The target was the protein component of ribonuclease P from Bacteroidales, part of the enzyme that trims precursor tRNAs. Its site comprised a helix, the neighboring strands and a positively charged loop.

Target sequence: MGIYTLCKAERLNSKIQIGKMFGGGVSKSFSIFPIRVVYMPVEQGEVAASILVSVSKRRFKRAVKRNRVKRQIREAYRKNKELLIGELQRREQRLAIAFIYLSDELIATAELEEKMKIALARISEKLSS

The starting design was a 79-residue minibinder: NKELIERIKEVRENPDKFDPPYVYGIIYEAYEKGVISEKEMKEYMDLVDDDPDNYEKVLNELLKLAEEKEEEEEEEESN

Predicted structure:
């Protein structure tokens, strides 16, 4: 039942916080194609990380395809988020993270999961530097 | 405001790179730089939320406001 959803606190849905993330000059970013990762520190929150997933209407005109990719990304994150969450908790740090899909093509779930593992490890590595 | 103006122009010139969070970012930056009020920021964000086809209208309005503010600042420096 809940295996396919993130809990409410793990969802980044504040438009103002998203605006700060993309317009406030405080975020770091990198790409592991087909995913762009944008992240910034946050001072307060019930959880170590909250995420948003963005798939542009210009990439896929049909909402069914956009929602499929969003679900793939959310599930890949949920299954592998412990690659990052433990490090955040140890450091007493909190992040807001955005995953942005960069491709006009659908992707196999297994391939996306491998890319997500790399992305999460990359975030953890940048925290240690 | 010149960085904001150039950023708005870049998004308009590259629509295939246009994602919803970037429009929220432009709106936030306009607020942070004093081009719009906090109330206006929230109204613009709601417009974008209601209909993604409003992206271009919102960007054009913000560009006009940012350019007007930049012109006012330049005139003050000249005198």
């Amino acid at each position: 039942m809940g295996i396919y959803t993130l809990c409410k606190a793990e969802r980044l849905n504040s438009k103002i916080q998203i605006g700060k993330m993309f317009g406030g000059g405080v975020s770091k970013s990198f790409s592991i194609f087909p995913i762009r990762v944008v992240y910034m520190p946050v001072e307060q929150g019930e959880v170590a990380a909250s995420i948003l997933v963005s798939v542009s209407k210009r990439r896929f005109k049909r909402a069914v395809k956009r929602n499929r990719v969003k679900r793939q990304i959310r599930e890949a994150y949920r299954k592998n988020k412990e690659l990052l969450i433990g490090e955040l908790q140890r450091r007493e740090q909190r992040l807001a993270i955005a995953f942005i899909y960069l491709s006009d093509e659908l992707i196999a779930t297994a391939e996306l999961e491998e890319k997500m593992k790399i992305a999460l490890a990359r975030i953890s590595e940048k925290l240690s530097s | 405001n010149k960085e904001l103006i150039e950023r708005i122009k870049e998004v308009r010139e590259n629509p295939d790179k246009f994602d919803p969070p970037y429009v929220y970012g432009i709106i936030y930056e306009a607020y942070e730089k004093g081009v719009i009020s906090e109330k206006e920021m929230k109204e613009y964000m709601d417009l974008v939320d209601d209909d993604p086809d409003n992206y271009e209208k919102v960007l054009n309005e913000l560009l006009k406001l940012a350019e007007e503010k930049e012109e006012e600042e330049e005139e003050e420096e000249s005198n």

Initially, the binder's second helix set Pro21 and Tyr22 against target Phe22, Tyr24 against target Lys15 and Ile18, and Tyr28 across target Ile16, Gly19, Lys20 and Gly24. From its third helix, Met41, Met45 and Asp49 together covered target Lys15 and Ile16, while a binder loop made backbone hydrogen bonds to target Ser56 and Arg58. All structures and binding effects here, however plausible, were computed rather than measured.

The first candidate, P20E, was more likely to bind, by the model. Binder Pro20 had only grazed target Ser54, and the glutamate found no steady partner, but binder Asp16 gained a salt bridge to target Arg59. The benefit may have come from a shift in the adjoining loop or from added negative charge near a basic surface. This became the baseline.

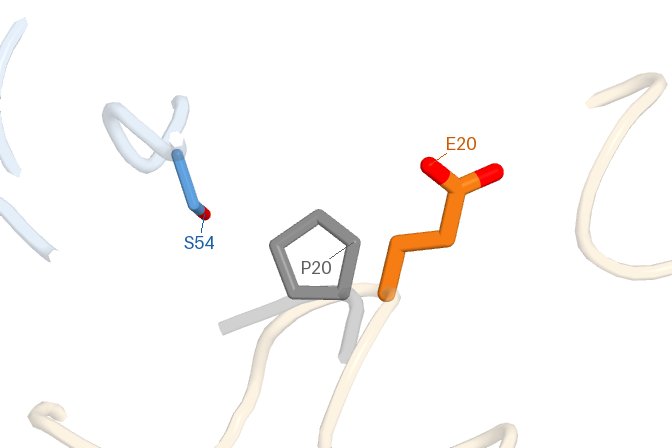
P20E near target Ser54, with the old side chain gray, the new one orange and target residues blue. Dashes in these pictures mark polar contacts in a single prediction; only those that persist from model to model count as bonds in the text.

With E29R, the modelled interaction got weaker. Binder Glu29 had brushed target Gly23, whereas arginine hydrogen-bonded to the backbone of Gly23 and Gly24. Among other shifts, binder Asp19 lost its hydrogen bond to target Ser54 and binder Tyr28 left target Gly24, which may have outweighed the new bonds.

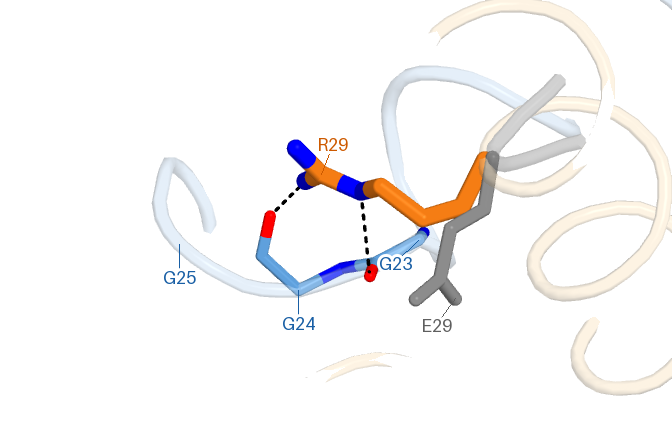
E29R beside target Gly23, Gly24 and Gly25.

Y22V was predicted to be very harmful. Binder Tyr22 had rested against target Phe22 and Ile100, and valine kept neither contact, probably because it was too short to replace the ring. The salt bridge to target Arg59 also disappeared.

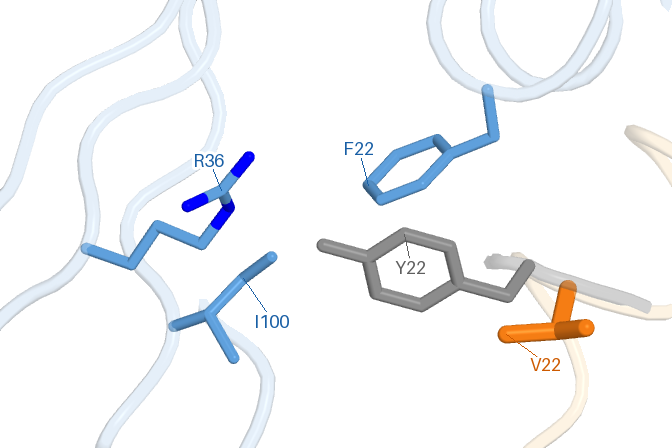
Y22V with target Phe22, Arg36 and Ile100.

Y22H + Y28M + E32N made the binder far less likely to bind, by the model. Two well-seated tyrosines were replaced along with a peripheral glutamate. Lost aromatic packing was a plausible cause, but the binder could not be placed reliably, and no single change could be blamed.

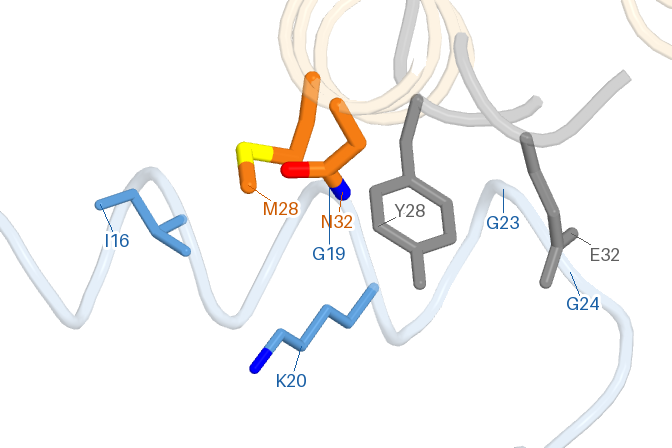
Y28M and E32N with target Ile16, Gly19, Lys20, Gly23 and Gly24.

P15A was predicted to be harmless, with no real advantage. The proline's light touch on target Arg58 gave way to a backbone hydrogen bond with target Ser56, and binder Arg12 and Phe18 gained backbone bonds to the same target loop. The baseline kept Pro15.

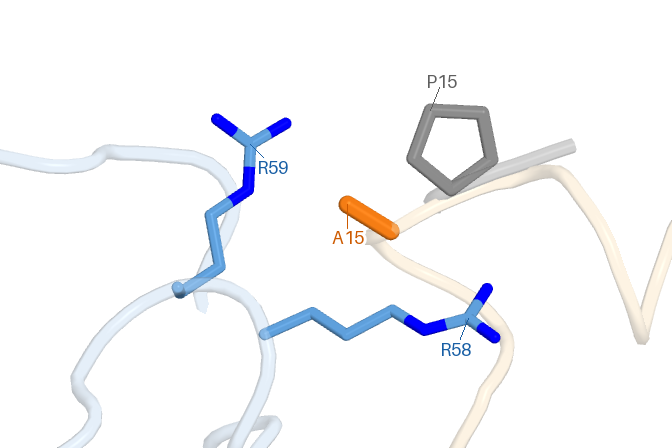
P15A near target Arg58 and Arg59.

The modelled interaction got much weaker with P21V + M41H. Binder Pro21 had sat against target Phe22, and binder Met41 against target Ile16; afterward, no dependable arrangement emerged. Altering the start of the second helix or putting a polar histidine against isoleucine could each have been costly.

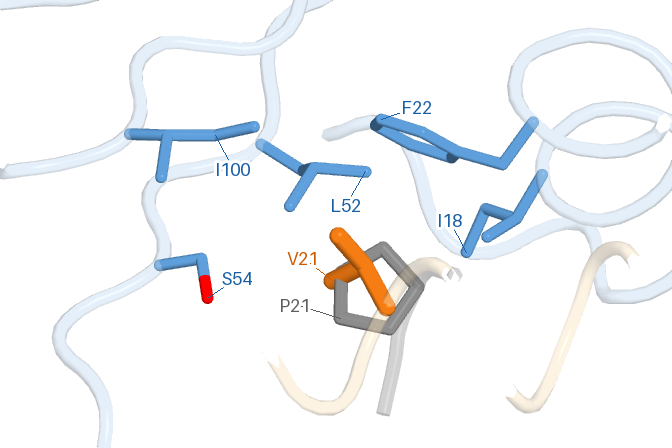
P21V amid target Ile18, Phe22, Leu52, Ser54 and Ile100.

F18Y + Y28H + D46Y was predicted to be harmful. Binder position 18 lost its contact with target Arg58, and position 46 its salt bridge to target Lys15. The smaller His28 still covered target Gly19 and Lys20 but no longer reached Ile16 or Gly24. A new hydrogen bond from binder Arg7 to target Gly23 apparently did not compensate.

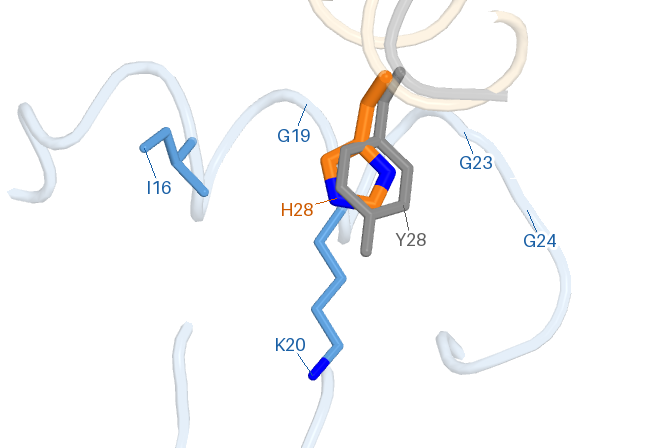
Y28H against target Ile16, Gly19, Lys20, Gly23 and Gly24.

E29D left the modelled interaction about as strong as before. Both acids merely skimmed target Gly23, so shortening the side chain presumably had little to disturb. The change was not kept.

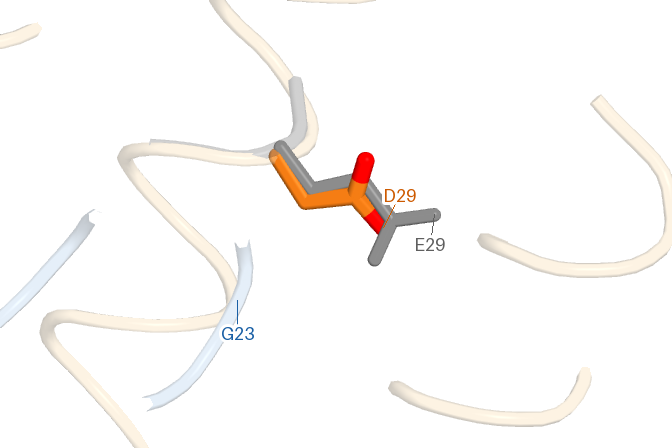
E29D next to target Gly23.

The F18D candidate was about as likely to bind as the baseline, by the model. Aspartate preserved the phenylalanine's contact with target Arg58 and added a salt bridge. Exposed charge pairs compete with water, which may explain the lack of gain. Phe18 stayed in the binder.

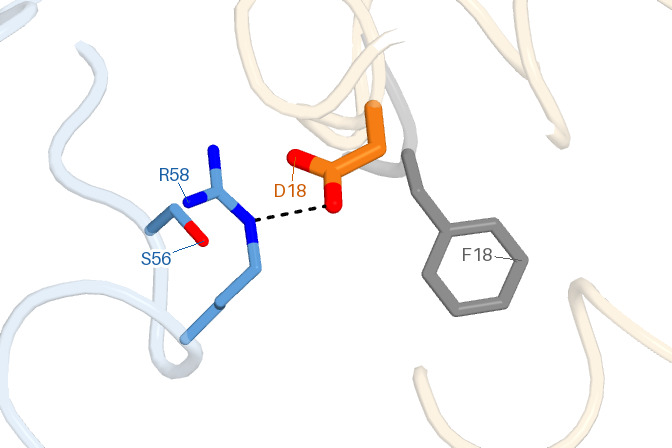
F18D with target Ser56 and Arg58.

Y24W made the modelled interaction much weaker. Tryptophan lay against target Lys15 and Ile18 just as tyrosine had, so the contacts did not explain the result. The larger ring may have fitted poorly.

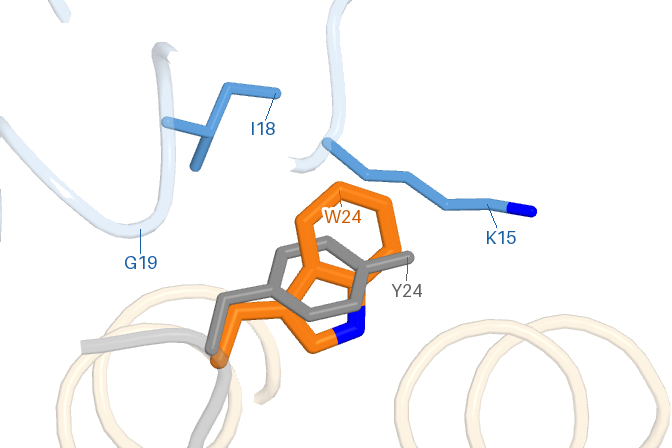
Y24W beside target Lys15, Ile18 and Gly19.

K17D + Y22F was predicted to be helpful. Binder Lys17 had lacked a steady partner, whereas Asp17 lay against target Arg58 and formed a salt bridge with it. Binder Asp16 traded its bridge to target Arg59 for backbone-to-backbone hydrogen bonds with target Lys57 and Arg58. The binder's new Phe22 still met target Phe22, though no longer Ile100. Reversing a charge beside the basic loop was an appealing explanation, but neither change was tested alone. Both entered the baseline.

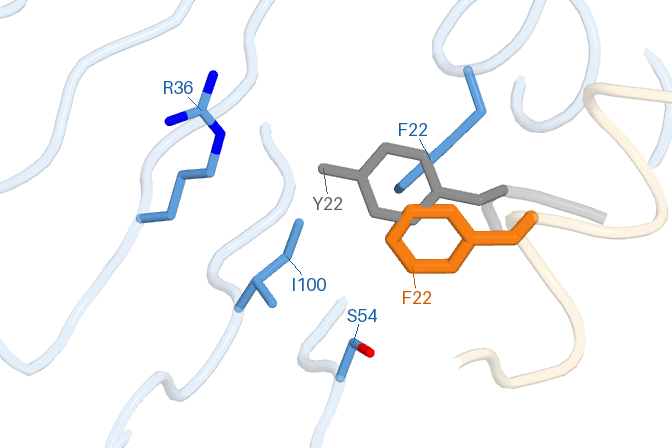
Y22F with target Phe22, Arg36, Ser54 and Ile100.

With R7L + E29S + E32T, the binder was far less likely to bind, by the model. The original residues had made only glancing contacts around target Gly23, and only position 29 retained one. Binder Asp17 also stopped packing against target Arg58. These modest losses did not readily account for so large a drop.

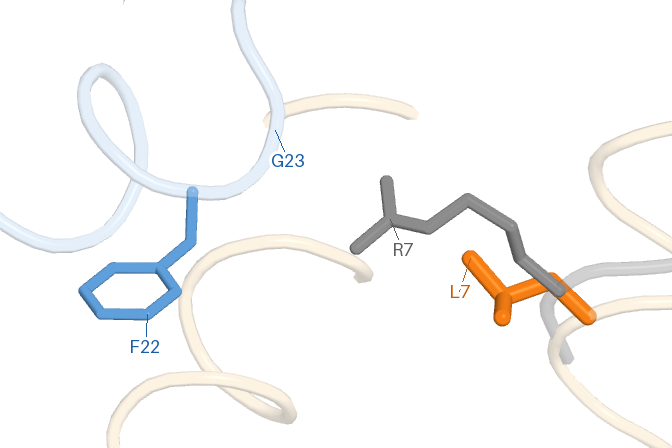
R7L near target Phe22 and Gly23.

Y24F + M45A weakened the modelled interaction. Binder Phe24 kept the ring's contacts with target Lys15 and Ile18, but Ala45 reached only Lys15, and both it and binder Lys42 lost touch with target Ile16. Uncovering that hydrophobic residue seemed a likely cost, although the missing tyrosine hydroxyl could also have mattered.

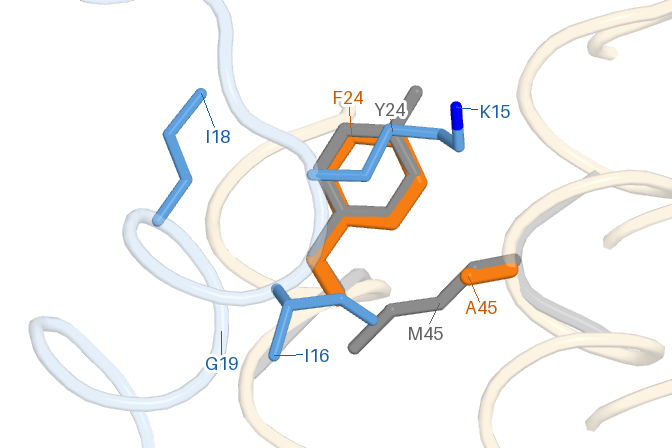
Y24F and M45A with target Lys15, Ile16, Ile18 and Gly19.

D16Q + D17T + Y28S was predicted to be very harmful. It removed two acids from the binder loop that had held target Lys57 and Arg58, along with the ring covering target Gly19, Lys20 and Gly24. The binder's position became uncertain, perhaps because two separate anchors were disturbed together.

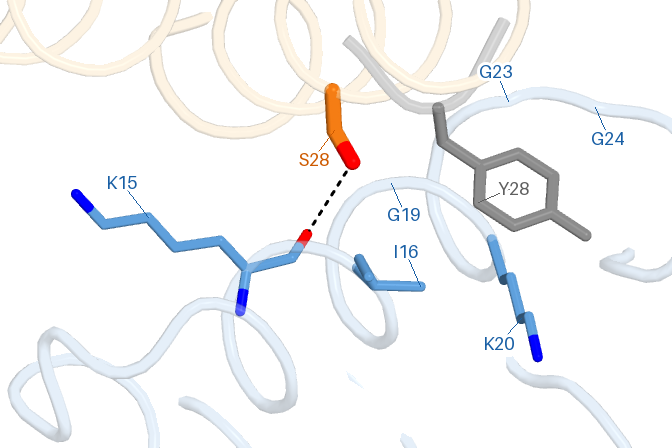
Y28S with target Lys15, Ile16, Gly19, Lys20, Gly23 and Gly24.

The G25M + E29N candidate was much less likely to bind, by the model, and had no trustworthy placement. Binder Gly25 had lain close to target Gly19, Phe22 and Gly23, where a methionine might have wedged the helices apart. Position 29 had tolerated the similarly sized aspartate, which pointed toward crowding at position 25 without proving it.

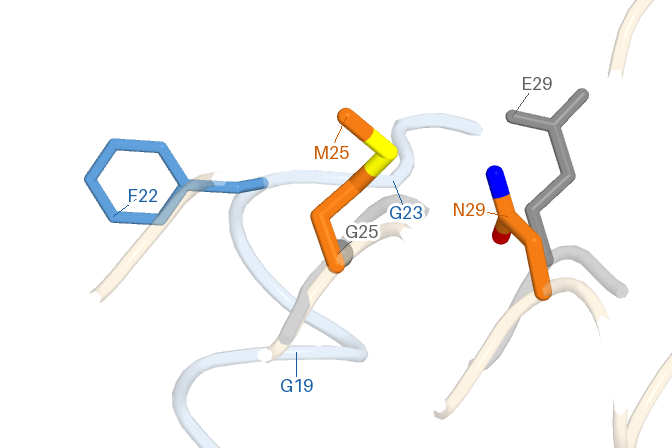
G25M and E29N facing target Gly19, Phe22 and Gly23.

E29R, tried again on the newer baseline, was predicted to be harmless. Arginine turned a faint contact with target Gly23 into a hydrogen bond to its backbone, this time without the earlier losses elsewhere. The same change could thus fare differently in different surroundings. It offered no clear gain, and the baseline stood.

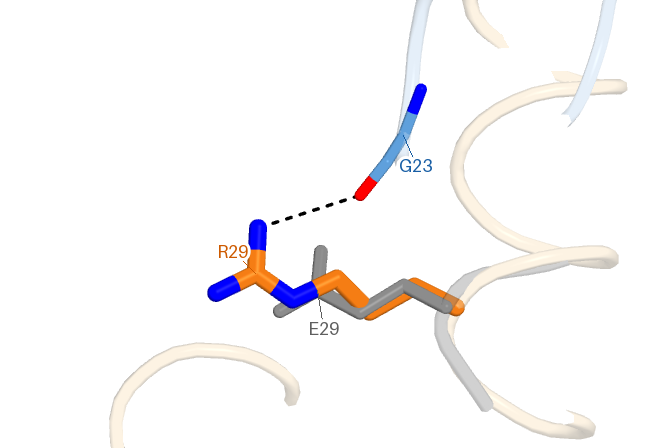
E29R alongside target Gly23.

With E29R + D49E + P52E, the modelled interaction got stronger. Binder Arg29 again bonded to target Gly23, and Glu49 preserved the aspartate's packing and salt bridge with target Lys15. In the binder's fourth helix, Glu52 formed a salt bridge to target Lys57, where proline had made no lasting contact. Since E29R alone had been neutral, the gain probably involved one or both glutamates, plausibly through the new bridge. All three changes were carried forward.

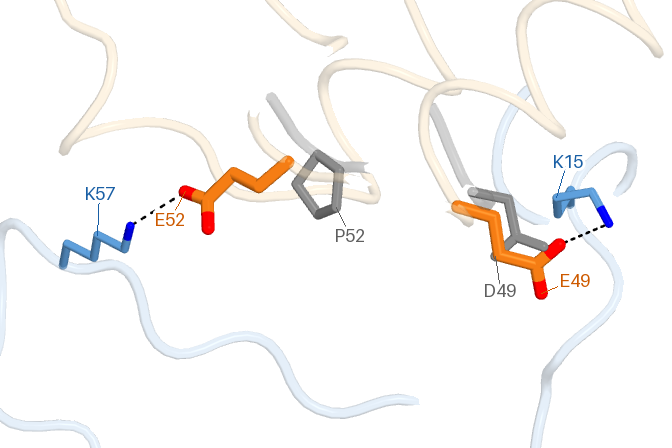
D49E and P52E with target Lys15 and Lys57.

D17T + D19N + E49I was predicted to be strongly harmful. Binder Thr17 lost the salt bridge to target Arg58, Asn19 lost the hydrogen bond to target Ser54, and Ile49 touched target Lys15 without pairing with its charge. Binder Asp16 also gave up its backbone bonds to target Lys57 and Arg58, meeting Arg59 and Leu102 instead. Removing three acids probably spoiled the match to this basic site, though their individual shares were unresolved.

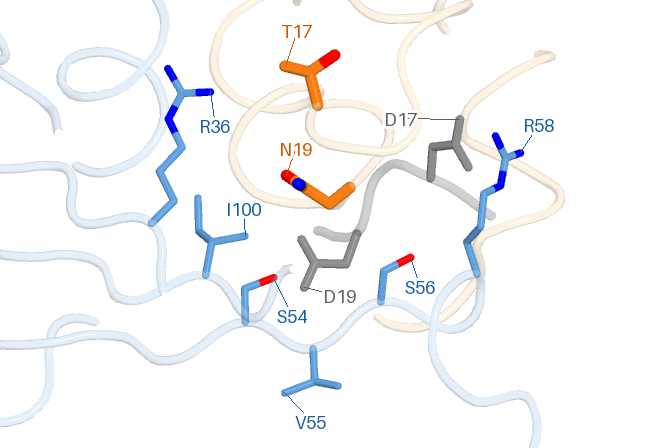
D17T and D19N with target Arg36, Ser54, Val55, Ser56, Arg58 and Ile100.

The best design overall carried K17D + P20E + Y22F + E29R + D49E + P52E. By the model, it was far more likely to bind than the starting design, and its interface was predicted with confidence.

Final sequence: NKELIERIKEVRENPDDFDEPFVYGIIYRAYEKGVISEKEMKEYMDLVEDDEDNYEKVLNELLKLAEEKEEEEEEEESN

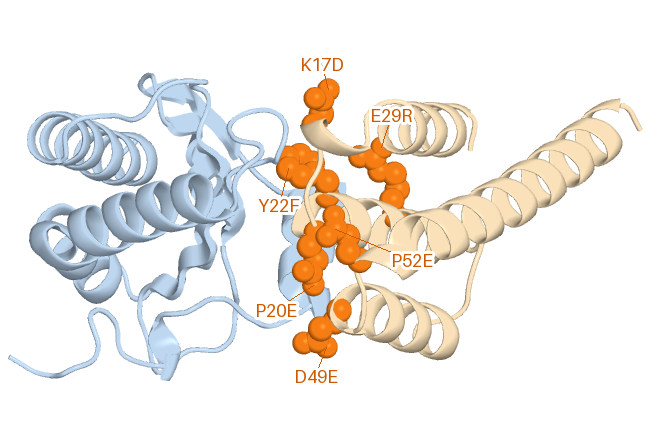
The whole final complex, with the target pale blue, the binder pale orange and side chains that differ from the start as orange spheres.

The predictions favored a binder with close nonpolar packing on the target helix. Binder Pro21 and a phenylalanine or tyrosine at position 22 met target Phe22, binder Tyr24 lay on target Lys15 and Ile18, and binder Tyr28 covered the glycine-rich stretch from target Gly19 to Gly24. Long side chains at binder positions 41, 42 and 45 covered target Ile16, while binder Gly25 appeared to leave room for a close approach.

Around that core, the predictions favored acids: binder Asp17 for target Arg58, Asp19 for target Ser54, Asp46 and Glu49 for target Lys15, and Glu52 for target Lys57, with the backbone of binder Asp16 paired to the basic loop. An extra polar bond was not enough by itself, as binder positions 18 and 29 showed. The clearest things to avoid were a small side chain such as valine at binder position 22 and tryptophan at 24. Less directly, the combined changes argued against adding bulk at 25, replacing Tyr28, shortening Met45 or stripping the acids that faced the target's lysines and arginines.